# A minibinder for the exodeoxyribonuclease 7 small subunit

The binder covers a long, mostly helical surface on the small subunit of bacterial exodeoxyribonuclease 7. Nonpolar side chains run along this surface, with charged residues beside them. The binder has 78 residues and lays two helices against it.

Target sequence: MSKEISSLSYEQARDELQEVVQQLEQQNVSLESSMALWERGEALAKHCEEWLSGARKKLDKASKERQTK

Starting binder sequence: GDDDDEKDLWEELDDEEDELLRLRTRFKRLMNKRMKQGGPDSFPIFRRLRDRMDDMEKRERIFRRRRRERRRRRERRR

Predicted structure:
């Protein structure tokens, strides 16, 4: 049973994505294991993208508020 | 000061995006290699992977386009 990605911090998700990529590079990975790694890696990448998008929106908002001073 | 700190945060976000894009590109190459290795009996699995990879590429293109637009705006704001 895999850990819920929504509970991971950005750094945790990014690090796990790196591990998924490293595991996929190994020659002894079965097709079934590759499928599972792909599915988790895609979900991790999506989580990272959503976090970065949210961080940018917050920073852009803060930047506009400071420039109106 | 405050303006320098904000610029550093934008650069950090851009760097993290670049790393994420590199990981996703490598991820795609590895999965394409696995699809070729699987042969005809793996076609249902490969079709499922192909569809997800296409979605990922579409999002990646949008992501890169938005990043270029933000960089141009920041360079002109000074």
């Amino acid at each position: 049973m895999s850990k819920e990605i929504s509970s991971l911090s950005y750094e945790q998700a990014r690090d796990e994505l790196q591990e998924v990529v490293q595991q996929l590079e190994q020659q002894n990975v079965s097709l079934e294991s590759s499928m599972a790694l792909w599915e988790r890696g895609e979900a991790l990448a999506k989580h990272c993208e959503e976090w970065l998008s949210g961080a940018r929106k917050k920073l852009d908002k803060a930047s506009k508020e400071r420039q109106t001073k | 000061g405050d303006d320098d700190d904000e610029k550093d945060l934008w650069e950090e976000l851009d760097d993290e995006e670049d790393e994420l894009l590199r990981l996703r590109t490598r991820f795609k190459r590895l999965m394409n290699k696995r699809m070729k290795q699987g042969g005809p009996d793996s076609f249902p699995i490969f079709r499922r992977l192909r569809d997800r990879m296409d979605d990922m590429e579409k999002r990646e293109r949008i992501f890169r386009r938005r990043r270029r637009e933000r960089r141009r705006r920041r360079e002109r704001r000074r």

At the start, the binder's first helix sets L9, W10 and L13 against the target's A55 to D60 stretch, L20 against A45, C48 and E49, and F27 among V21, L24, W38 and G41. Its second helix covers target L31, M35 and W38.

All structures and outcomes here are computed, with each swap judged from a predicted interface and nothing measured. Each step modifies the working design, meaning the best design so far, and is compared with it.

## Step 1: E16P+F27D

With E16P+F27D, computed binding goes down, and neither swap is kept. Binder E16 had hydrogen-bonded to target Y10 and paired with R14, while F27 lay in the nonpolar patch around target W38. The variant cannot be placed reliably. Proline may disrupt the first helix, and aspartate is costly to bury, so either could be responsible.

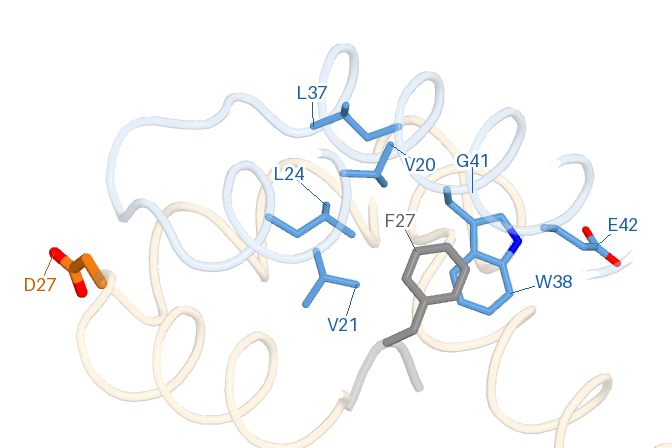
F27D laid onto the earlier pose near target V21, L24, W38 and G41, with the old side chain gray, the new one orange and target residues blue. Each close-up shows one of several predicted models, with close polar atoms joined by dashes; the text counts only contacts that most of the models share.

## Step 2: E6K+F46H

E6K+F46H leaves predicted affinity about the same. Lysine at binder position 6 gives up a hydrogen bond to target S63 and replaces the salt bridge to R66 with a like-charge encounter. On the second helix, H46 loses phenylalanine's contact with target L31. These contacts at opposite ends of the site seem dispensable here. The working design is unchanged.

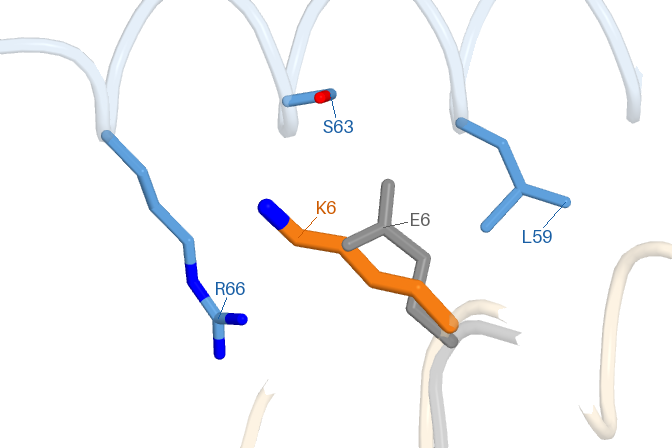
E6K beside target L59, S63 and R66.

## Step 3: E6D+L13P

Predicted affinity decreases with E6D+L13P, and the pair is dropped. Binder L13 had rested against target A55 and R56, and E6 had reached L59, S63 and R66; no dependable arrangement emerges afterward. Aspartate keeps the negative charge, whereas proline removes a helical backbone hydrogen bond, making it the likelier cause.

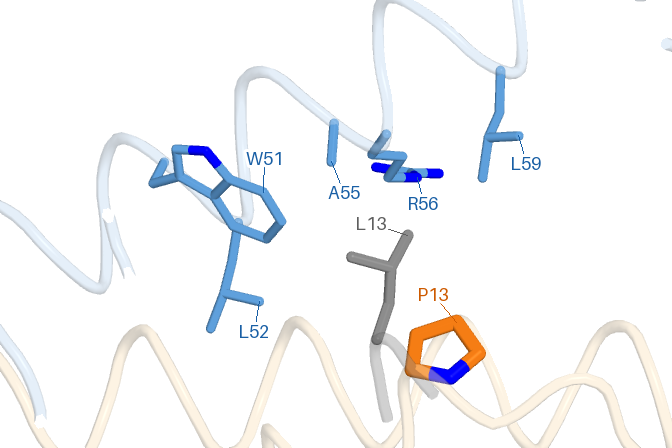
L13P with target L52, A55, R56 and L59.

## Step 4: E17D+L30I

Computed binding holds steady after E17D+L30I. The shorter binder D17 still forms a salt bridge with target R56, and I30 meets target L24 and E25 as leucine did. Both swaps preserve the local chemistry, which may explain the tolerance. Neither is carried forward.

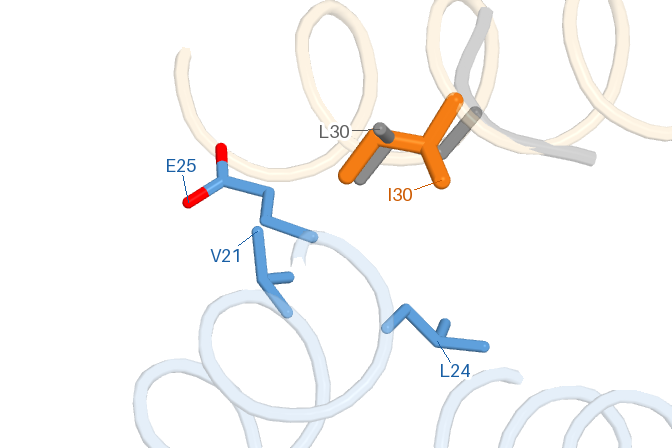
L30I next to target V21, L24 and E25.

## Step 5: M31I+L49M

M31I+L49M makes little difference to predicted affinity and is not adopted. Binder I31 retains methionine's contacts with target L24 and W38, while position 49 shifts from target W38 to M35. This patch appears to accept more than one nonpolar shape.

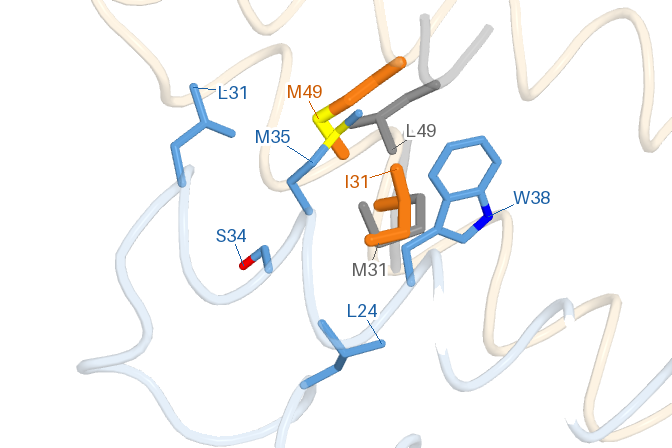
M31I+L49M around target L24, M35 and W38.

## Step 6: E17K+F46V+L49E

Computed binding goes down with E17K+F46V+L49E, so all three are discarded. The variant's placement is uncertain, leaving only the old contacts as clues. Binder K17 puts a positive charge where glutamate paired with target R56, V46 shrinks the side chain that met target L31, and E49 brings a charge where leucine covered target W38. Any of these could contribute.

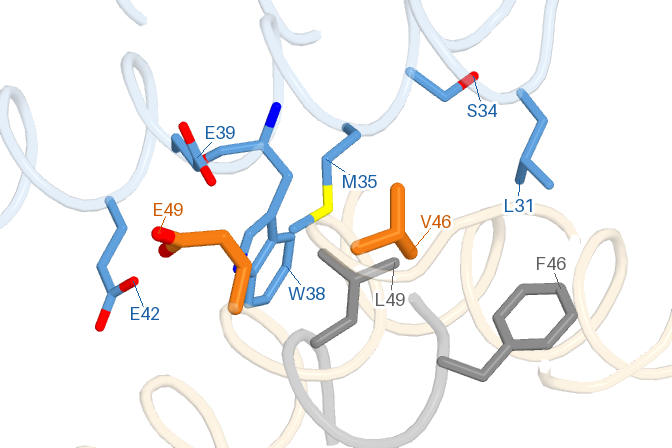
L49E+F46V laid onto the earlier pose near target L31, M35, W38 and E42.

## Step 7: E6D

On its own, E6D leaves computed binding essentially unchanged and is not kept. Binder D6 preserves the salt bridge to target R66 but no longer reaches L59 or S63. Since that loss is tolerated, the decrease in step 3 is best attributed to L13P.

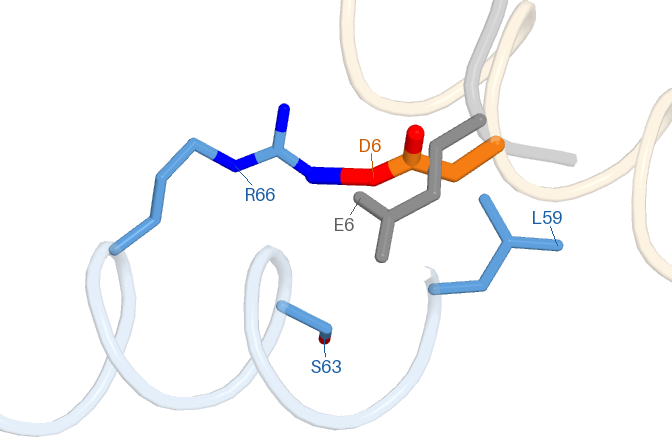
E6D near target L59, S63 and R66.

## Step 8: D2E+E17Q+R59E

Predicted affinity stays level with D2E+E17Q+R59E. The longer binder E2 gains a salt bridge to target R66. Q17 trades the salt bridge with target R56 for hydrogen bonds to E49 and R56 and a contact with L52. Position 59 no longer holds a positive charge near target K46. These plausible gains bring no clear benefit, and the working design stands.

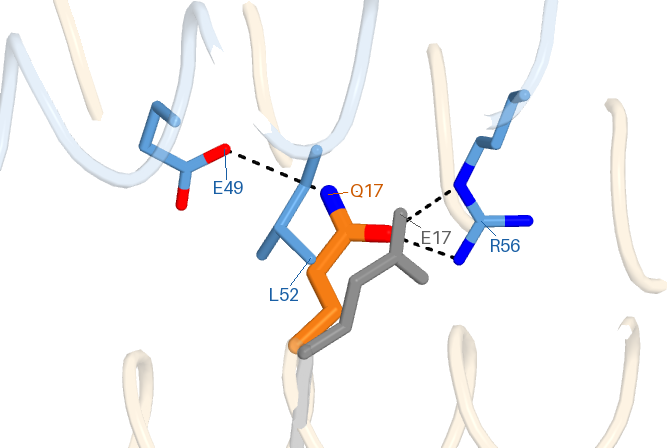
E17Q among target E49, L52 and R56.

## Step 9: L13F+R59S

With L13F+R59S, predicted affinity decreases, and both swaps are rejected. The model finds no convincing placement for this variant. Losing binder R59, near target K46, was tolerated in step 8, so suspicion falls on position 13, where a rigid ring may fit poorly against target A55 and R56. The pairing leaves this unproven.

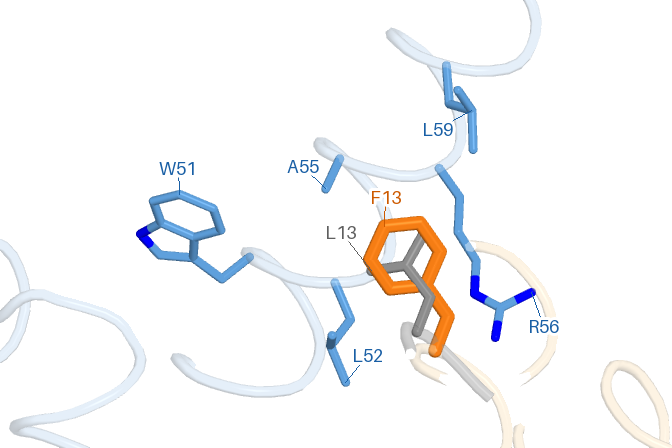
L13F beside target W51, L52, A55, R56 and L59.

## Step 10: L20I+L23V+K28R

L20I+L23V+K28R has no clear effect on computed binding and is set aside. Binder I20 keeps target C48 but loses A45 and E49, and V23 keeps target L17 but loses Q18. Position 28 makes no lasting contact with either side chain. New interactions elsewhere, including a salt bridge from binder R24 to target E42, may compensate.

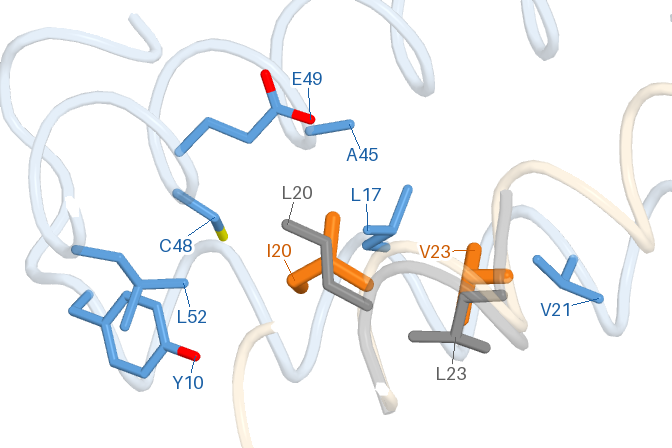
L20I+L23V with target L17, A45, C48 and E49.

## Step 11: F27L

Predicted affinity increases with F27L, which enters the working design. Binder L27 keeps the ring's contacts with target V21, W38 and G41 and exchanges L24 for L17, while binder M31 gains target S34. As the only swap, it earns the credit. Leucine probably fits more easily between the target helices while keeping the nonpolar character that aspartate lacked in step 1.

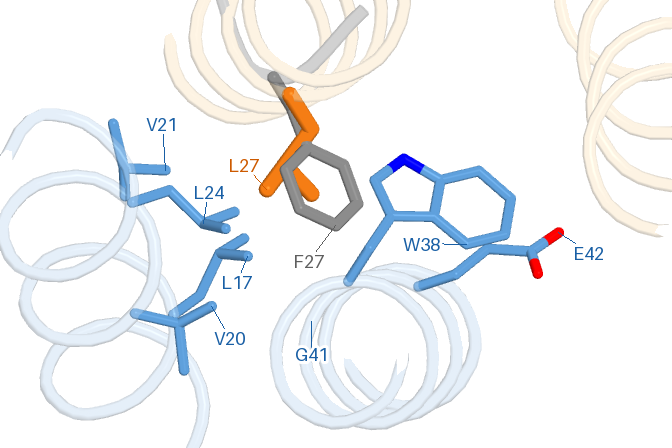
F27L among target L17, V21, L24, W38 and G41.

## Step 12: R24I+F63K

Computed binding goes up with R24I+F63K, and both swaps are kept. Binder position 24 loses its salt bridge to target E49 and now only grazes A45. On the second helix, F63 had leaned on target E49, whereas K63 just brushes E49 and S53. Elsewhere, binder L20 gains target L52, and F46 gains target M35, though other contacts disappear. Lysine may suit the acidic neighbor better than a ring does, but the contacts do not clearly explain the gain.

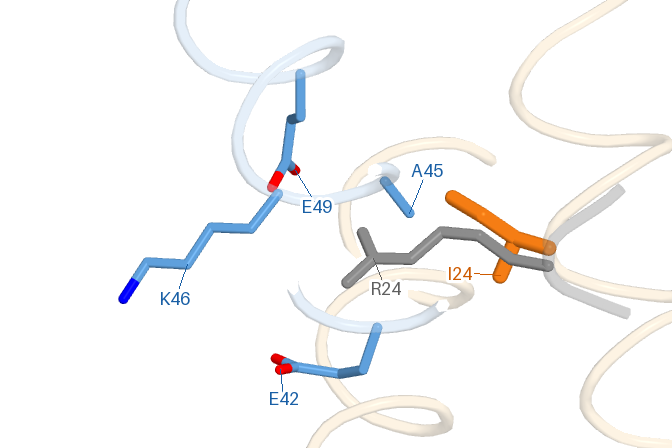
R24I near target E42, A45, K46 and E49.

## Step 13: L13E+M31Y

After L13E+M31Y, computed binding goes down, and the working design stays as it is. Binder E13 lies against target L52, R56 and L59, losing A55 and forming no salt bridge. Y31 touches target W38, as methionine did. A carboxylate between leucines is a plausible cost, although the bulkier tyrosine may also matter.

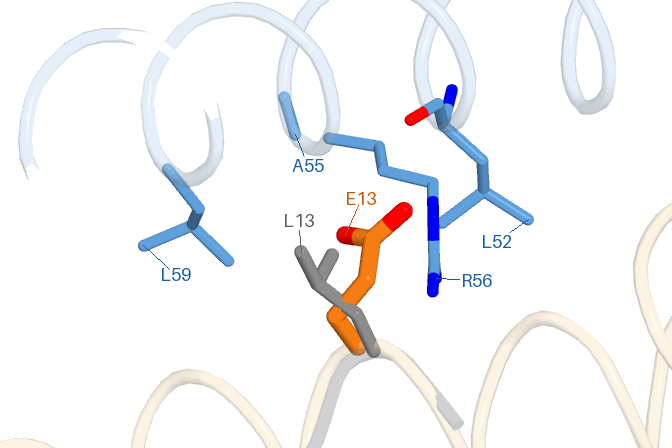
L13E with target L52, A55, R56 and L59.

## Step 14: E17A+G38A+R59K

E17A+G38A+R59K increases predicted affinity, and all three are carried forward. Binder A17 gives up the salt bridge to target R56 and scarcely reaches L52. K59 loses the bridge that R59 had by now formed with target E49, and position 38 has no stable contact before or after. The contacts do not account for the result. Alanine favors helices, so a steadier first helix is one possibility.

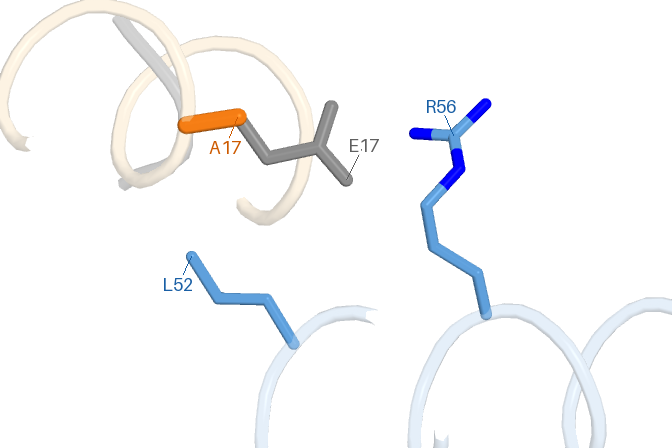
E17A beside target L52 and R56.

## Step 15: L13W+L20V+R34W

Computed binding goes down sharply with L13W+L20V+R34W, and none is retained. Binder W13 spreads over target L52, A55, R56 and L59 and hydrogen-bonds to the L52 backbone. V20 keeps target C48 but trades A45 and E49 for Y10 and L52, while W34 leaves target W38 for S34. Binder D14 also loses its salt bridge to target R56. Two bulky rings with a smaller side chain between them may seat the helix poorly despite the added contacts.

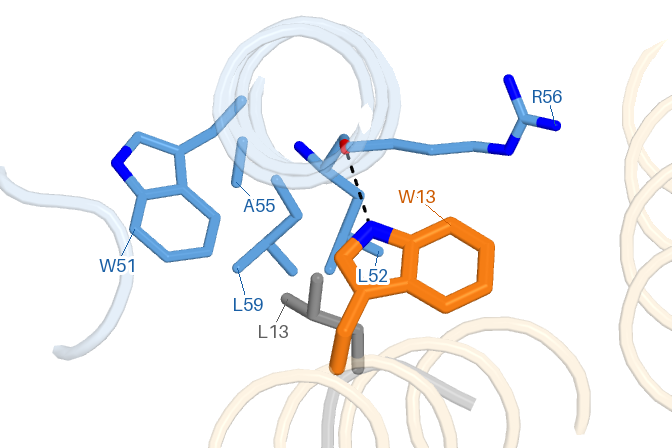
L13W against target L52, A55, R56 and L59.

## Step 16: I24M+R66E

Predicted affinity decreases for I24M+R66E, so the pair is left behind. Binder M24 touches target A45, as isoleucine does in the working design, and binder position 66 stays clear of the target. The contacts offer no evident cause; methionine's flexibility or the charge reversal on the second helix could be involved.

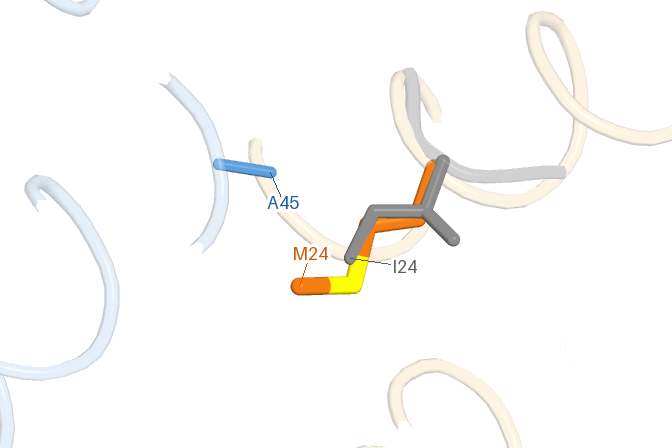
I24M next to target A45.

## Step 17: D2P+R70S

With D2P+R70S, computed binding goes up, and both join the working design. Binder S70 removes a positive charge close to target R56, which may ease repulsion, although binder R74 now approaches that residue. Position 2 skims target R66 either way, and proline is generally easier to accommodate at a helix's start than in its middle. Neither swap's share is isolated.

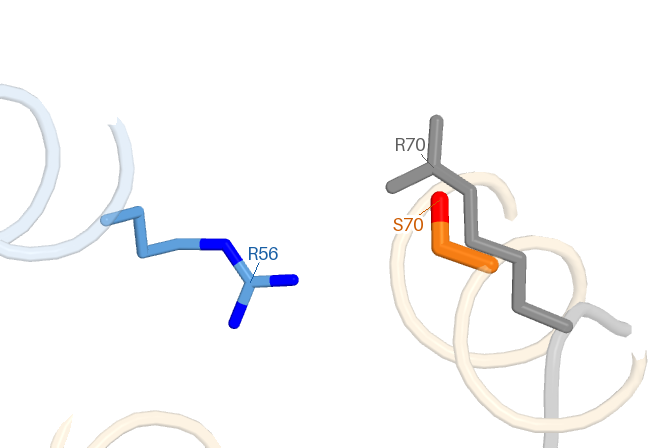
R70S near target R56.

## Step 18: W10F+L20H+F46V

W10F+L20H+F46V brings a large decrease in predicted affinity and is discarded. Binder F10 keeps target R56 and L59 but trades D60 for S63. H20 hydrogen-bonds to the backbone of target A45 and lies against C48 and L52, while V46 loses target L31. Burying a polar ring while shrinking two aromatic side chains probably worsens the fit, though the effects cannot be separated.

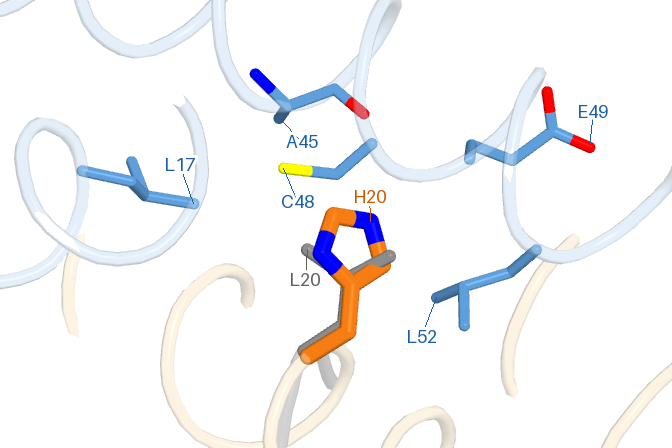
L20H among target A45, C48, E49 and L52.

## The final design: D2P+E17A+R24I+F27L+G38A+R59K+F63K+R70S

The best design overall comes from step 17 and includes the swaps kept in steps 11, 12 and 14. Its computed binding is far stronger than that of the starting design, and its interface is predicted with confidence.

Final binder sequence: GPDDDEKDLWEELDDEADELLRLITRLKRLMNKRMKQAGPDSFPIFRRLRDRMDDMEKKERIKRRRRRESRRRRERRR

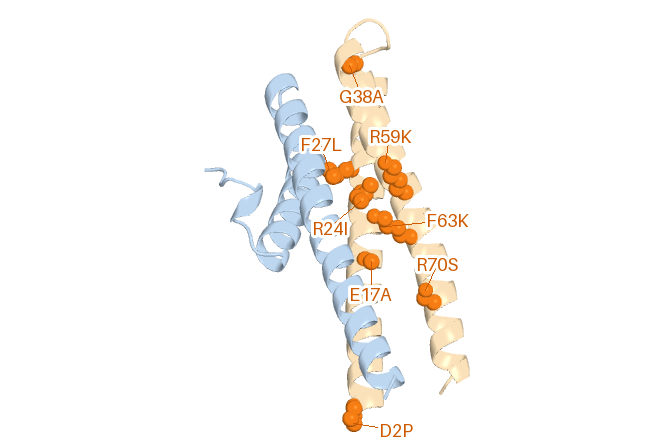
The whole final complex, with the target pale blue, the binder pale orange and side chains that differ from the start as orange spheres.

## What this target wants from a binder

The predictions favor a helical face built around medium-sized nonpolar side chains: binder L13 against target A55 and R56, L20 against A45, C48 and E49, I24 against A45, and L27 against V21 and G41. Leucine over phenylalanine at 27 is the only gain traced to a single swap. Binder L9 and W10 extend this face over target L59, while M31, F46 and L49 cover target W38.

Charged partners line the edges. Binder E6, D14 and E16 pair with target R66, R56 and R14, respectively, and binder R26, R52 and K63 with target E25, E42 and E49. Not every salt bridge is needed, since computed binding goes up in steps that remove those at binder positions 17, 24 and 59.

The predictions argue against proline within the first helix, charged or polar residues at binder positions 13, 20, 27 and 49, aromatic rings at 13, and a side chain as small as valine at 20. Most of these warnings come from combined swaps and remain tentative, but together they favor unbroken helices with compact, nonpolar side chains along the middle of the interface.